# Designing a minibinder against shikimate kinase

The target is shikimate kinase from Actinomycetes.

Target sequence: MIVLLTGMSGAGKTAALRELASRGHAVQDLDYEGYSVLVANPEQPVGWEQRWDLGKVRTLLDAHADGTLFVAGTVHNQGELYDRFGAVVLLTAPPSVLLERIEARTDNPYGKDAAGRAQIEHDIVAVEPLLRRRATHVLSTDRPSSQVADDLERIASGSSPPR

Starting binder sequence: DEDEESEEEAEKKFSLMISLFYVMNSKHFPKFLEQKRKIIFEEDIPDFQKIAEKTLGFLLKLIEIFKAAGETEKVEDLEELYEEIKEKVESQ

Predicted structure:
């Protein structure tokens, strides 16, 4: 079975994959190792978008044989491979928690004012429904990573009902 | 906030937020610079003027953000890329 973990930055994808790897599961972060690429697109606000290299990702998924493979990623074209996943799991947390995690990982590039943070939180709320609409499951990461991994294992075994 | 956004606006915000979070990750920032230089300065990019103008606008936003955060070295790198792209746009 192949499970996709998706969600906004700070949603807990890396921590979940690390916990699953420590339990002996096959994992791959598709935000790294050349699976994600920048592609020019004049219709996007910035003139480009982050995409999976679909050929490289398909090769990874086709090579998986037994057990469960957990992959993580959040890119513009991920929906093109949703039929390859037995589950698509949206990892989520309150917008303020997501922002706090992002700020803890980097120097704070958003500035320090409340208006800037409120706008980013508003934008997170506006965007999450796009991911939720096509998710098969939704998990909160506002709890220990071990509990998130327990739920992911239940989803992979088919013991957890869809959201 | 009670404002409801259209699905089209949400998709544009999604793309923008992915781009911002990618660049703000220190492990991705040098790769972002390399990839943007490759995209902008390769020949045969369709709609070059539109792509370059949008990239310049995004770089100004990043420069403003990183200045406020005190990220002096990243600001210098972004300003260099901005001027290189601007020169190519003006030479077209």
């Amino acid at each position: 079975m192949i499970v996709l973990l998706t969600g906004m930055s700070g949603a807990g994808k890396t921590a979940a994959l690390r916990e699953l790897a420590s339990r002996g599961h096959a994992v791959q972060d598709l935000d790294y190792e050349g699976y994600s690429v920048l592609v020019a697109n004049p219709e996007q606000p910035v003139g480009w978008e982050q995409r999976w290299d679909l050929g490289k990702v398909r090769t990874l998924l086709d090579a998986h044989a037994d057990g469960t493979l957990f992959v993580a990623g959040t890119v513009h074209n991920q929906g093109e491979l949703y039929d390859r996943f037995g589950a698509v799991v949206l990892l989520t947390a309150p917008p303020s928690v997501l922002l706090e995690r992002i700020e803890a990982r980097t120097d704070n590039p958003y500035g320090k004012d409340a208006a800037g943070r409120a706008q980013i939180e508003h934008d997170i709320v506006a965007v999450e429904p796009l991911l939720r609409r096509r998710a098969t499951h939704v998990l909160s990461t506002d709890r220990p990573s071990s509990q998130v991994a327990d739920d992911l294992e239940r989803i992979a075994s088919g013991s957890s009902p869809p959201r | 906030d009670e404002d409801e956004e259209s699905e089209e606006e949400a998709e544009k915000k999604f793309s923008l937020m992915i781009s911002l979070f990618y660049v703000m990750n220190s492990k991705h920032f040098p790769k972002f610079l390399e990839q943007k230089r490759k995209i902008i300065f390769e020949e045969d990019i369709p709609d070059f003027q539109k792509i370059a103008e949008k990239t310049l606008g995004f770089l100004l936003k990043l420069i403003e953000i990183f200045k406020a955060a005190g990220e002096t070295e990243k600001v210098e790198d972004l300003e260099e890329l901005y001027e290189e792209i601007k020169e190519k746009v003006e030479s077209q």

All structures and effects described here were computed, not measured, and real binding may differ.

## Proline in place of Ile51

The binder's Ile51, in its third helix, lay against target Pro42. With proline there, predicted binding was reduced. Proline kept that contact and added target Gly47, but lacking a backbone NH, it may have strained the helix. Isoleucine stayed.

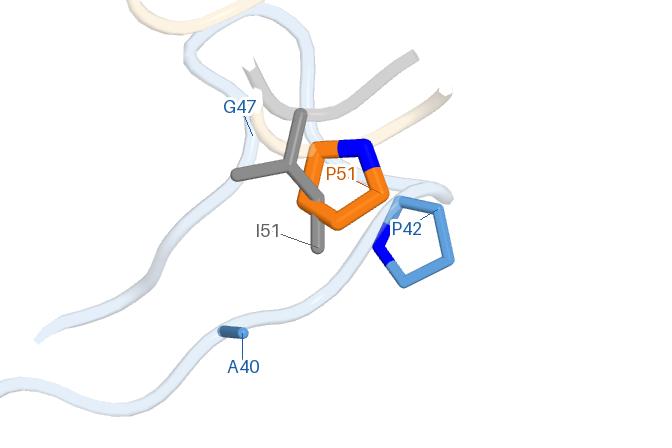
Proline in place of Ile51 near target Ala40, Pro42 and Gly47, with the old side chain gray, the new one orange and target residues blue. The close-ups each come from a single predicted structure, whose polar contacts are dashed; only those that persist from model to model count as bonds in the text.

## Phenylalanine in place of Lys54

In the same helix, Lys54 hydrogen-bonded to the backbone of target Pro42 and Gln44 and lay along Pro45, Val46 and Gly47. Phenylalanine gave a poorer predicted binder and was dropped. Its ring kept the nonpolar contacts but could not donate the hydrogen bonds, which probably explains the decline.

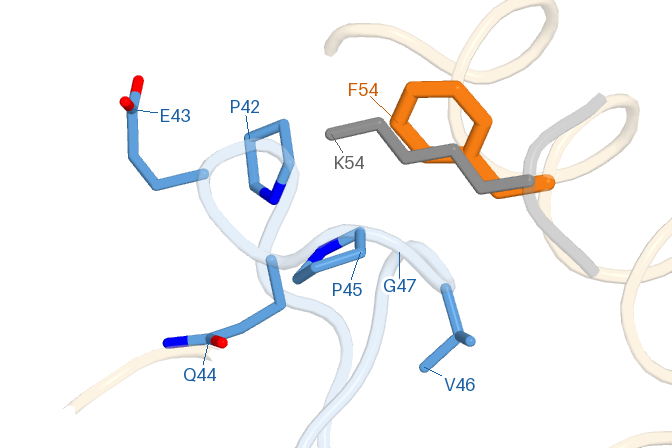
Phenylalanine in place of Lys54, beside target residues Pro42 to Gly47.

## Proline in place of Asp47

Asp47, in a binder loop, touched target Pro42. Proline left predicted binding essentially unchanged and was not adopted. The contact persisted, suggesting that it did not depend on aspartate's charge.

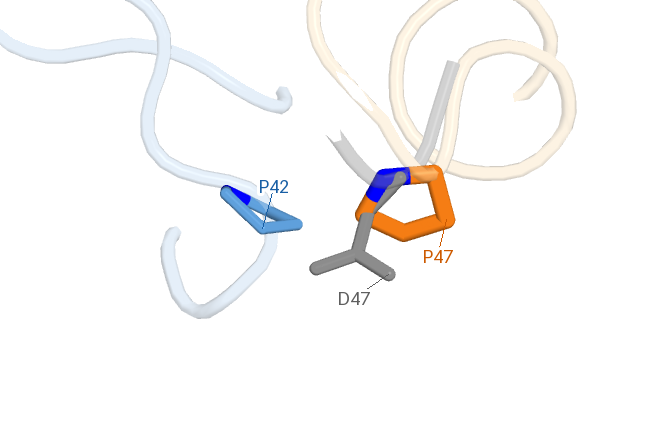
Proline in place of Asp47, beside target Pro42.

## Serine in place of Gln35, glutamine in place of Lys54

Gln35, in the binder's second helix, touched target Leu38, while Lys54 bonded to the backbone of the target's Pro42 loop. Predicted affinity held about level, and neither substitution was kept. Serine still reached Leu38, and glutamine preserved the hydrogen bonds to Pro42 and Gln44. A hydrogen-bond donor thus seemed more important at position 54 than a positive charge.

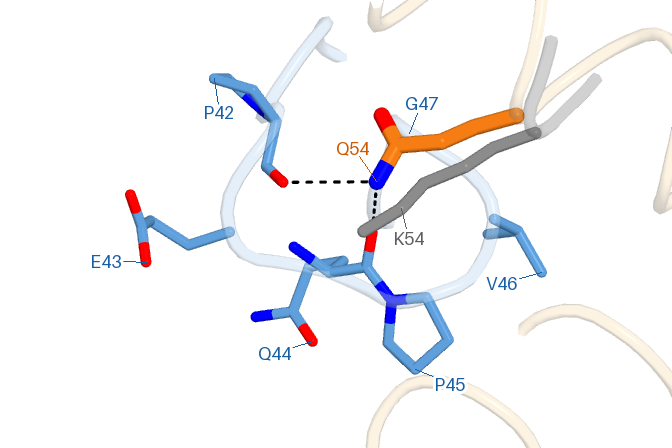
Glutamine in place of Lys54, beside target residues Pro42 to Gly47.

## Methionine in place of Phe32 and Phe58

These phenylalanines, in the binder's second and third helices, both met target Trp48, and Phe58 also touched Val46. Predicted affinity fell, so both were retained. Met32 touched target Leu38 instead, and Met58 kept only Val46. Flexible chains may have suited the flat tryptophan less well than rings did, though neither substitution was tried alone.

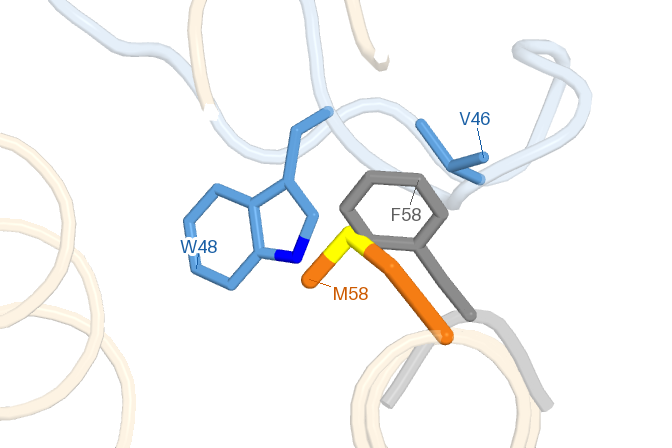
Methionine in place of Phe58, near target Val46 and Trp48.

## Threonine in place of Ile65

Ile65, in the binder's third helix, rested on target Pro109. Threonine improved predicted binding, and this became the best design so far. It kept the Pro109 contact, while the binder's Leu20 gained target Tyr110 and its Phe21 gained Arg105. The smaller side chain may have let these neighbors settle differently, but contacts were also lost elsewhere, leaving the cause uncertain.

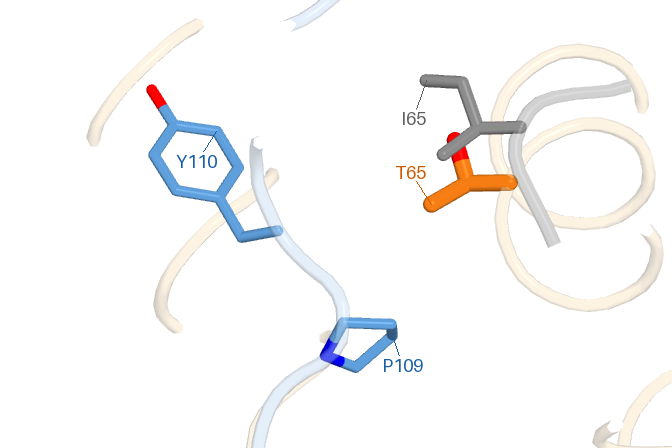
Threonine in place of Ile65, near target Pro109 and Tyr110.

## Lysine in place of Phe21, asparagine in place of His28

Phe21, in the binder's first helix, touched target Ser9, Arg105, Asn108 and Tyr110. His28, in the second, met target Tyr32 and hydrogen-bonded to the backbone of Asp31. The pair was expected to hurt binding and was discarded. Lysine brought a positive charge close to target Lys13 and Arg105, while asparagine only grazed Asp31 and Tyr32. Repulsion, lost contact or both could have been responsible.

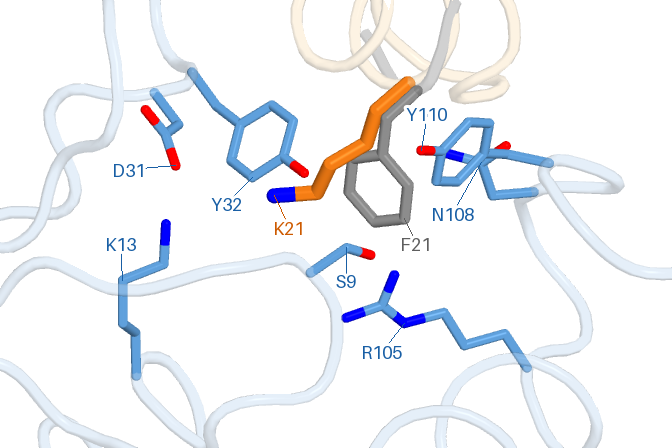
Lysine in place of Phe21, with target Ser9, Lys13, Asp31, Tyr32, Arg105, Asn108 and Tyr110.

## Leucine in place of Phe21, methionine in place of Lys54

The binder's Phe21 lay against target Ser9, Arg105, Asn108 and Tyr110, and its Lys54 bonded to the backbone of Pro42 and Gln44. Predicted affinity fell sharply, and the pair was set aside. Leucine touched only target Ser9 and Ile102, and methionine made neither hydrogen bond. The latter loss echoed phenylalanine at position 54, but the blame could not be divided between the sites.

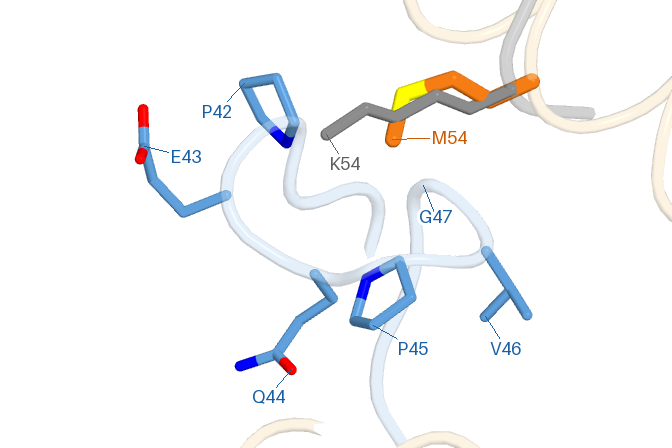
Methionine in place of Lys54, beside target residues Pro42 to Gly47.

## Threonine in place of Ile18, leucine in place of Met24

In the binder's first helix, Ile18 touched target Gln50 and Val75, and Met24 lay against Pro109 and Tyr110. The result was a better predicted binder, and both substitutions were carried forward. Leucine kept methionine's partners, whereas threonine only brushed target Gln50 and Thr74. The binder's Glu11 gained a hydrogen bond to target His76, and its Phe14 also reached that histidine. These new contacts may have helped, though neither substitution could be credited individually.

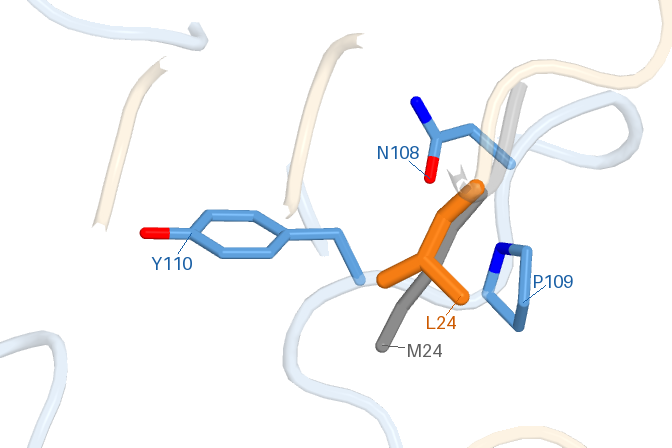
Leucine in place of Met24, near target Asn108, Pro109 and Tyr110.

## Tyrosine in place of Thr55

Thr55, in the binder's third helix, hydrogen-bonded to target Trp48. With tyrosine, predicted binding was greatly reduced, so threonine remained. The ring lay against Trp48 without the hydrogen bond, and was perhaps too bulky for the space.

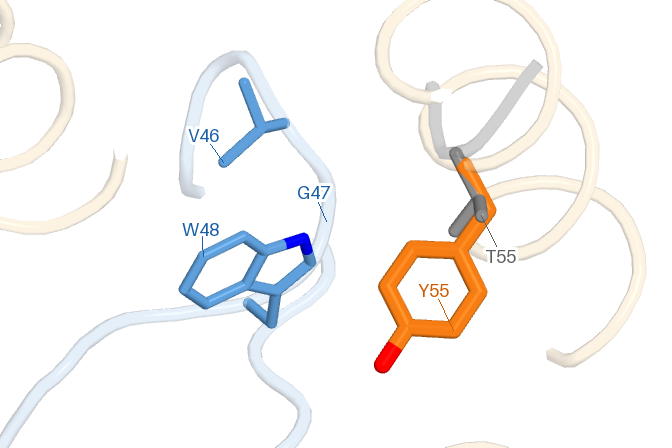
Tyrosine in place of Thr55, near target Val46, Gly47 and Trp48.

## Valine in place of Ile39

Ile39, in the binder's second helix, also touched target Trp48. Valine made no clear difference to predicted affinity and was not kept. It still reached the tryptophan, so isoleucine's extra carbon appeared dispensable.

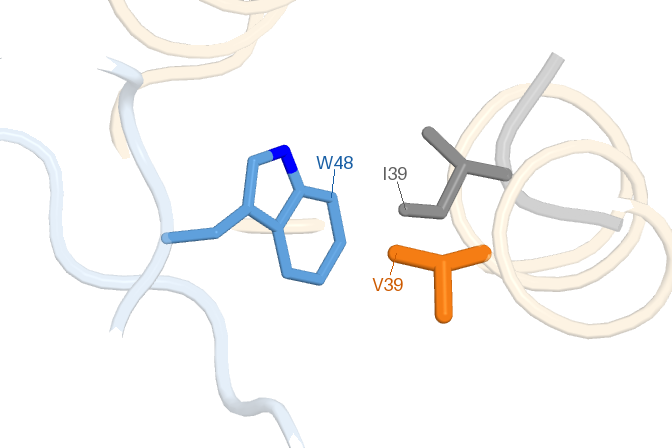
Valine in place of Ile39, beside target Trp48.

## Histidine in place of Tyr22, serine in place of Leu24

In the binder's first helix, Tyr22 hydrogen-bonded to the backbone of target Ser36 and touched Ser36, Leu38 and Gln50, while Leu24 covered Pro109 and Tyr110. This trial gave a much poorer predicted binder than the best design so far and went no further. Histidine kept only Gln50, and serine merely skimmed the Pro109 loop. Both were probably too short to replace the lost surface, though their separate effects were unknown.

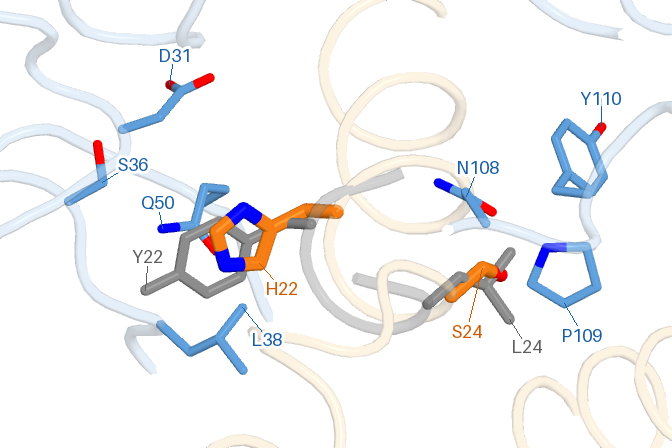
Histidine in place of Tyr22 and serine in place of Leu24, with target Asp31, Ser36, Leu38, Gln50, Asn108, Pro109 and Tyr110.

## Leucine in place of Met17, arginine in place of Lys27

Met17, in the binder's first helix, touched target Met8, Asp123 and Val127. Lys27, in the second, lay against target Tyr32. Predicted affinity fell, and both substitutions were dropped. The new residues kept these partners, and leucine added Ile124, so their own contacts did not explain the result. Loss of the hydrogen bond between binder Glu11 and target His76 may have contributed.

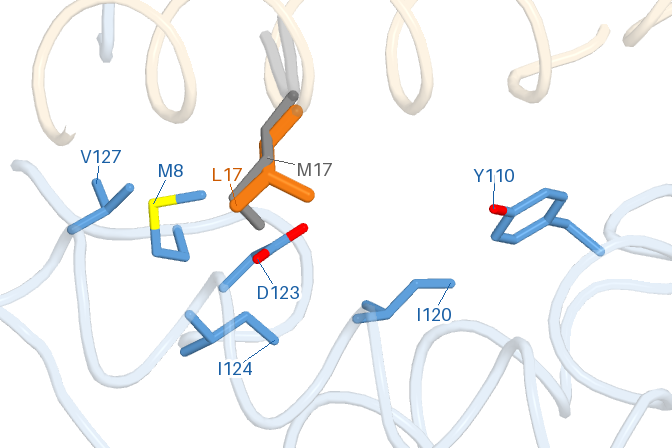
Leucine in place of Met17, among target Met8, Tyr110, Ile120, Asp123, Ile124 and Val127.

## Tyrosine in place of Ile51

In the best design so far, Ile51 touched target Pro42 and Trp48. Tyrosine was expected to hurt binding and was not adopted. It met target Ala40 and Gly47 instead, and the binder's Asp47 lost Pro42, as it had with proline at position 51. Both replacements may have disturbed the fit against this loop.

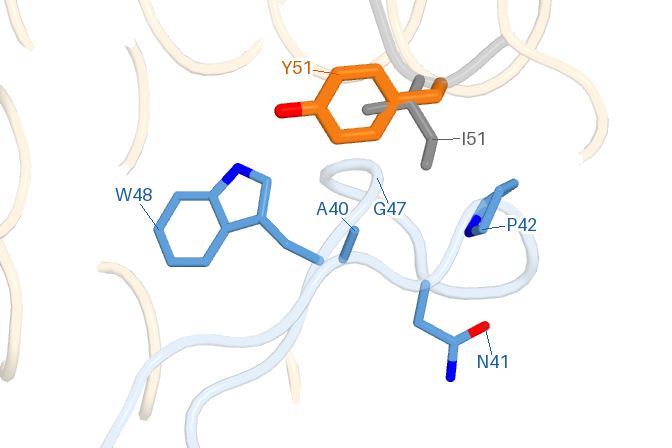
Tyrosine in place of Ile51, near target Ala40, Asn41, Pro42, Gly47 and Trp48.

## Serine in place of Ala69

Ala69, in the binder's third helix, touched target Pro109. Predicted binding was about the same with serine, and alanine stayed. Serine made only faint contact with Pro109, suggesting that this position contributed little.

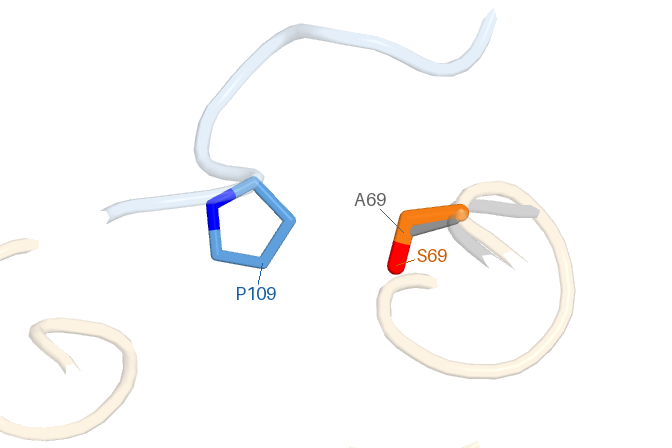
Serine in place of Ala69, beside target Pro109.

## Methionine in place of Lys36

Lys36, in the binder's second helix, lay against target Trp48. Methionine raised predicted affinity and was kept. It preserved the contact, and its uncharged chain plausibly suited the tryptophan's nonpolar face better. Elsewhere, the binder's Ser15 gained a hydrogen bond to target Glu49.

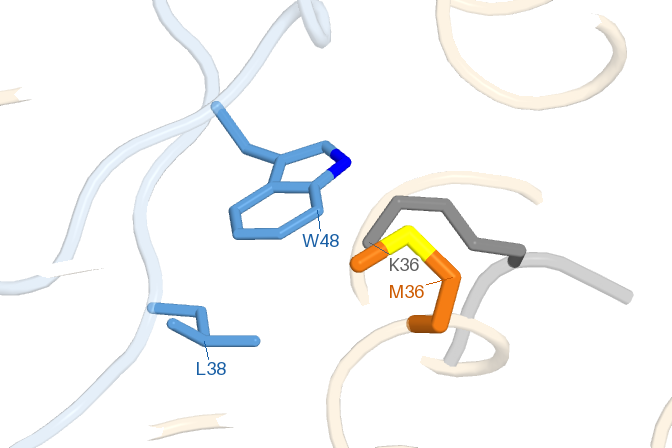
Methionine in place of Lys36, near target Leu38 and Trp48.

## The final design and the target's preferences

The best design overall carried threonine in place of Ile18 and Ile65, leucine in place of Met24, and methionine in place of Lys36. It was a far better predicted binder than the starting design, with a confidently modelled interface.

Final binder sequence: DEDEESEEEAEKKFSLMTSLFYVLNSKHFPKFLEQMRKIIFEEDIPDFQKIAEKTLGFLLKLIETFKAAGETEKVEDLEELYEEIKEKVESQ

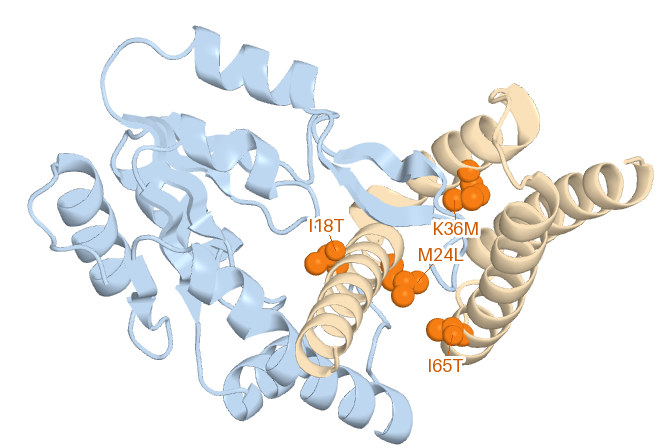
The final complex, with the target pale blue, the binder pale orange and side chains that differ from the start as orange spheres.

The predictions favor nonpolar cover for the target's Leu38, Val46 and Trp48, with methionine at binder position 36, isoleucine or valine at 39, and probably rings at 32 and 58. Along the target's Pro42 loop, they favor isoleucine at 51, a long hydrogen-bond donor such as lysine or glutamine at 54, and threonine at 55.

Around target Pro109 and Tyr110, the favored binder residues are phenylalanine at 21, leucine at 24 and threonine at 65. Tyr22, His28 and Thr18 also appear worth keeping in the binder, although the evidence for them, as for positions 21 and 24, comes from paired substitutions. Binder Phe14 and Met17 cover the nonpolar patch around target Val127, and Glu7 and Lys13 form salt bridges with target Arg133 and Asp123, but these roles rest mainly on the modelled structure.

The predictions argue against proline or tyrosine at binder position 51, tyrosine at 55 and purely nonpolar side chains at 54. Less firmly, they disfavor shortening the side chains at 22 and 24, or placing a positive charge at 21, close to target Lys13 and Arg105.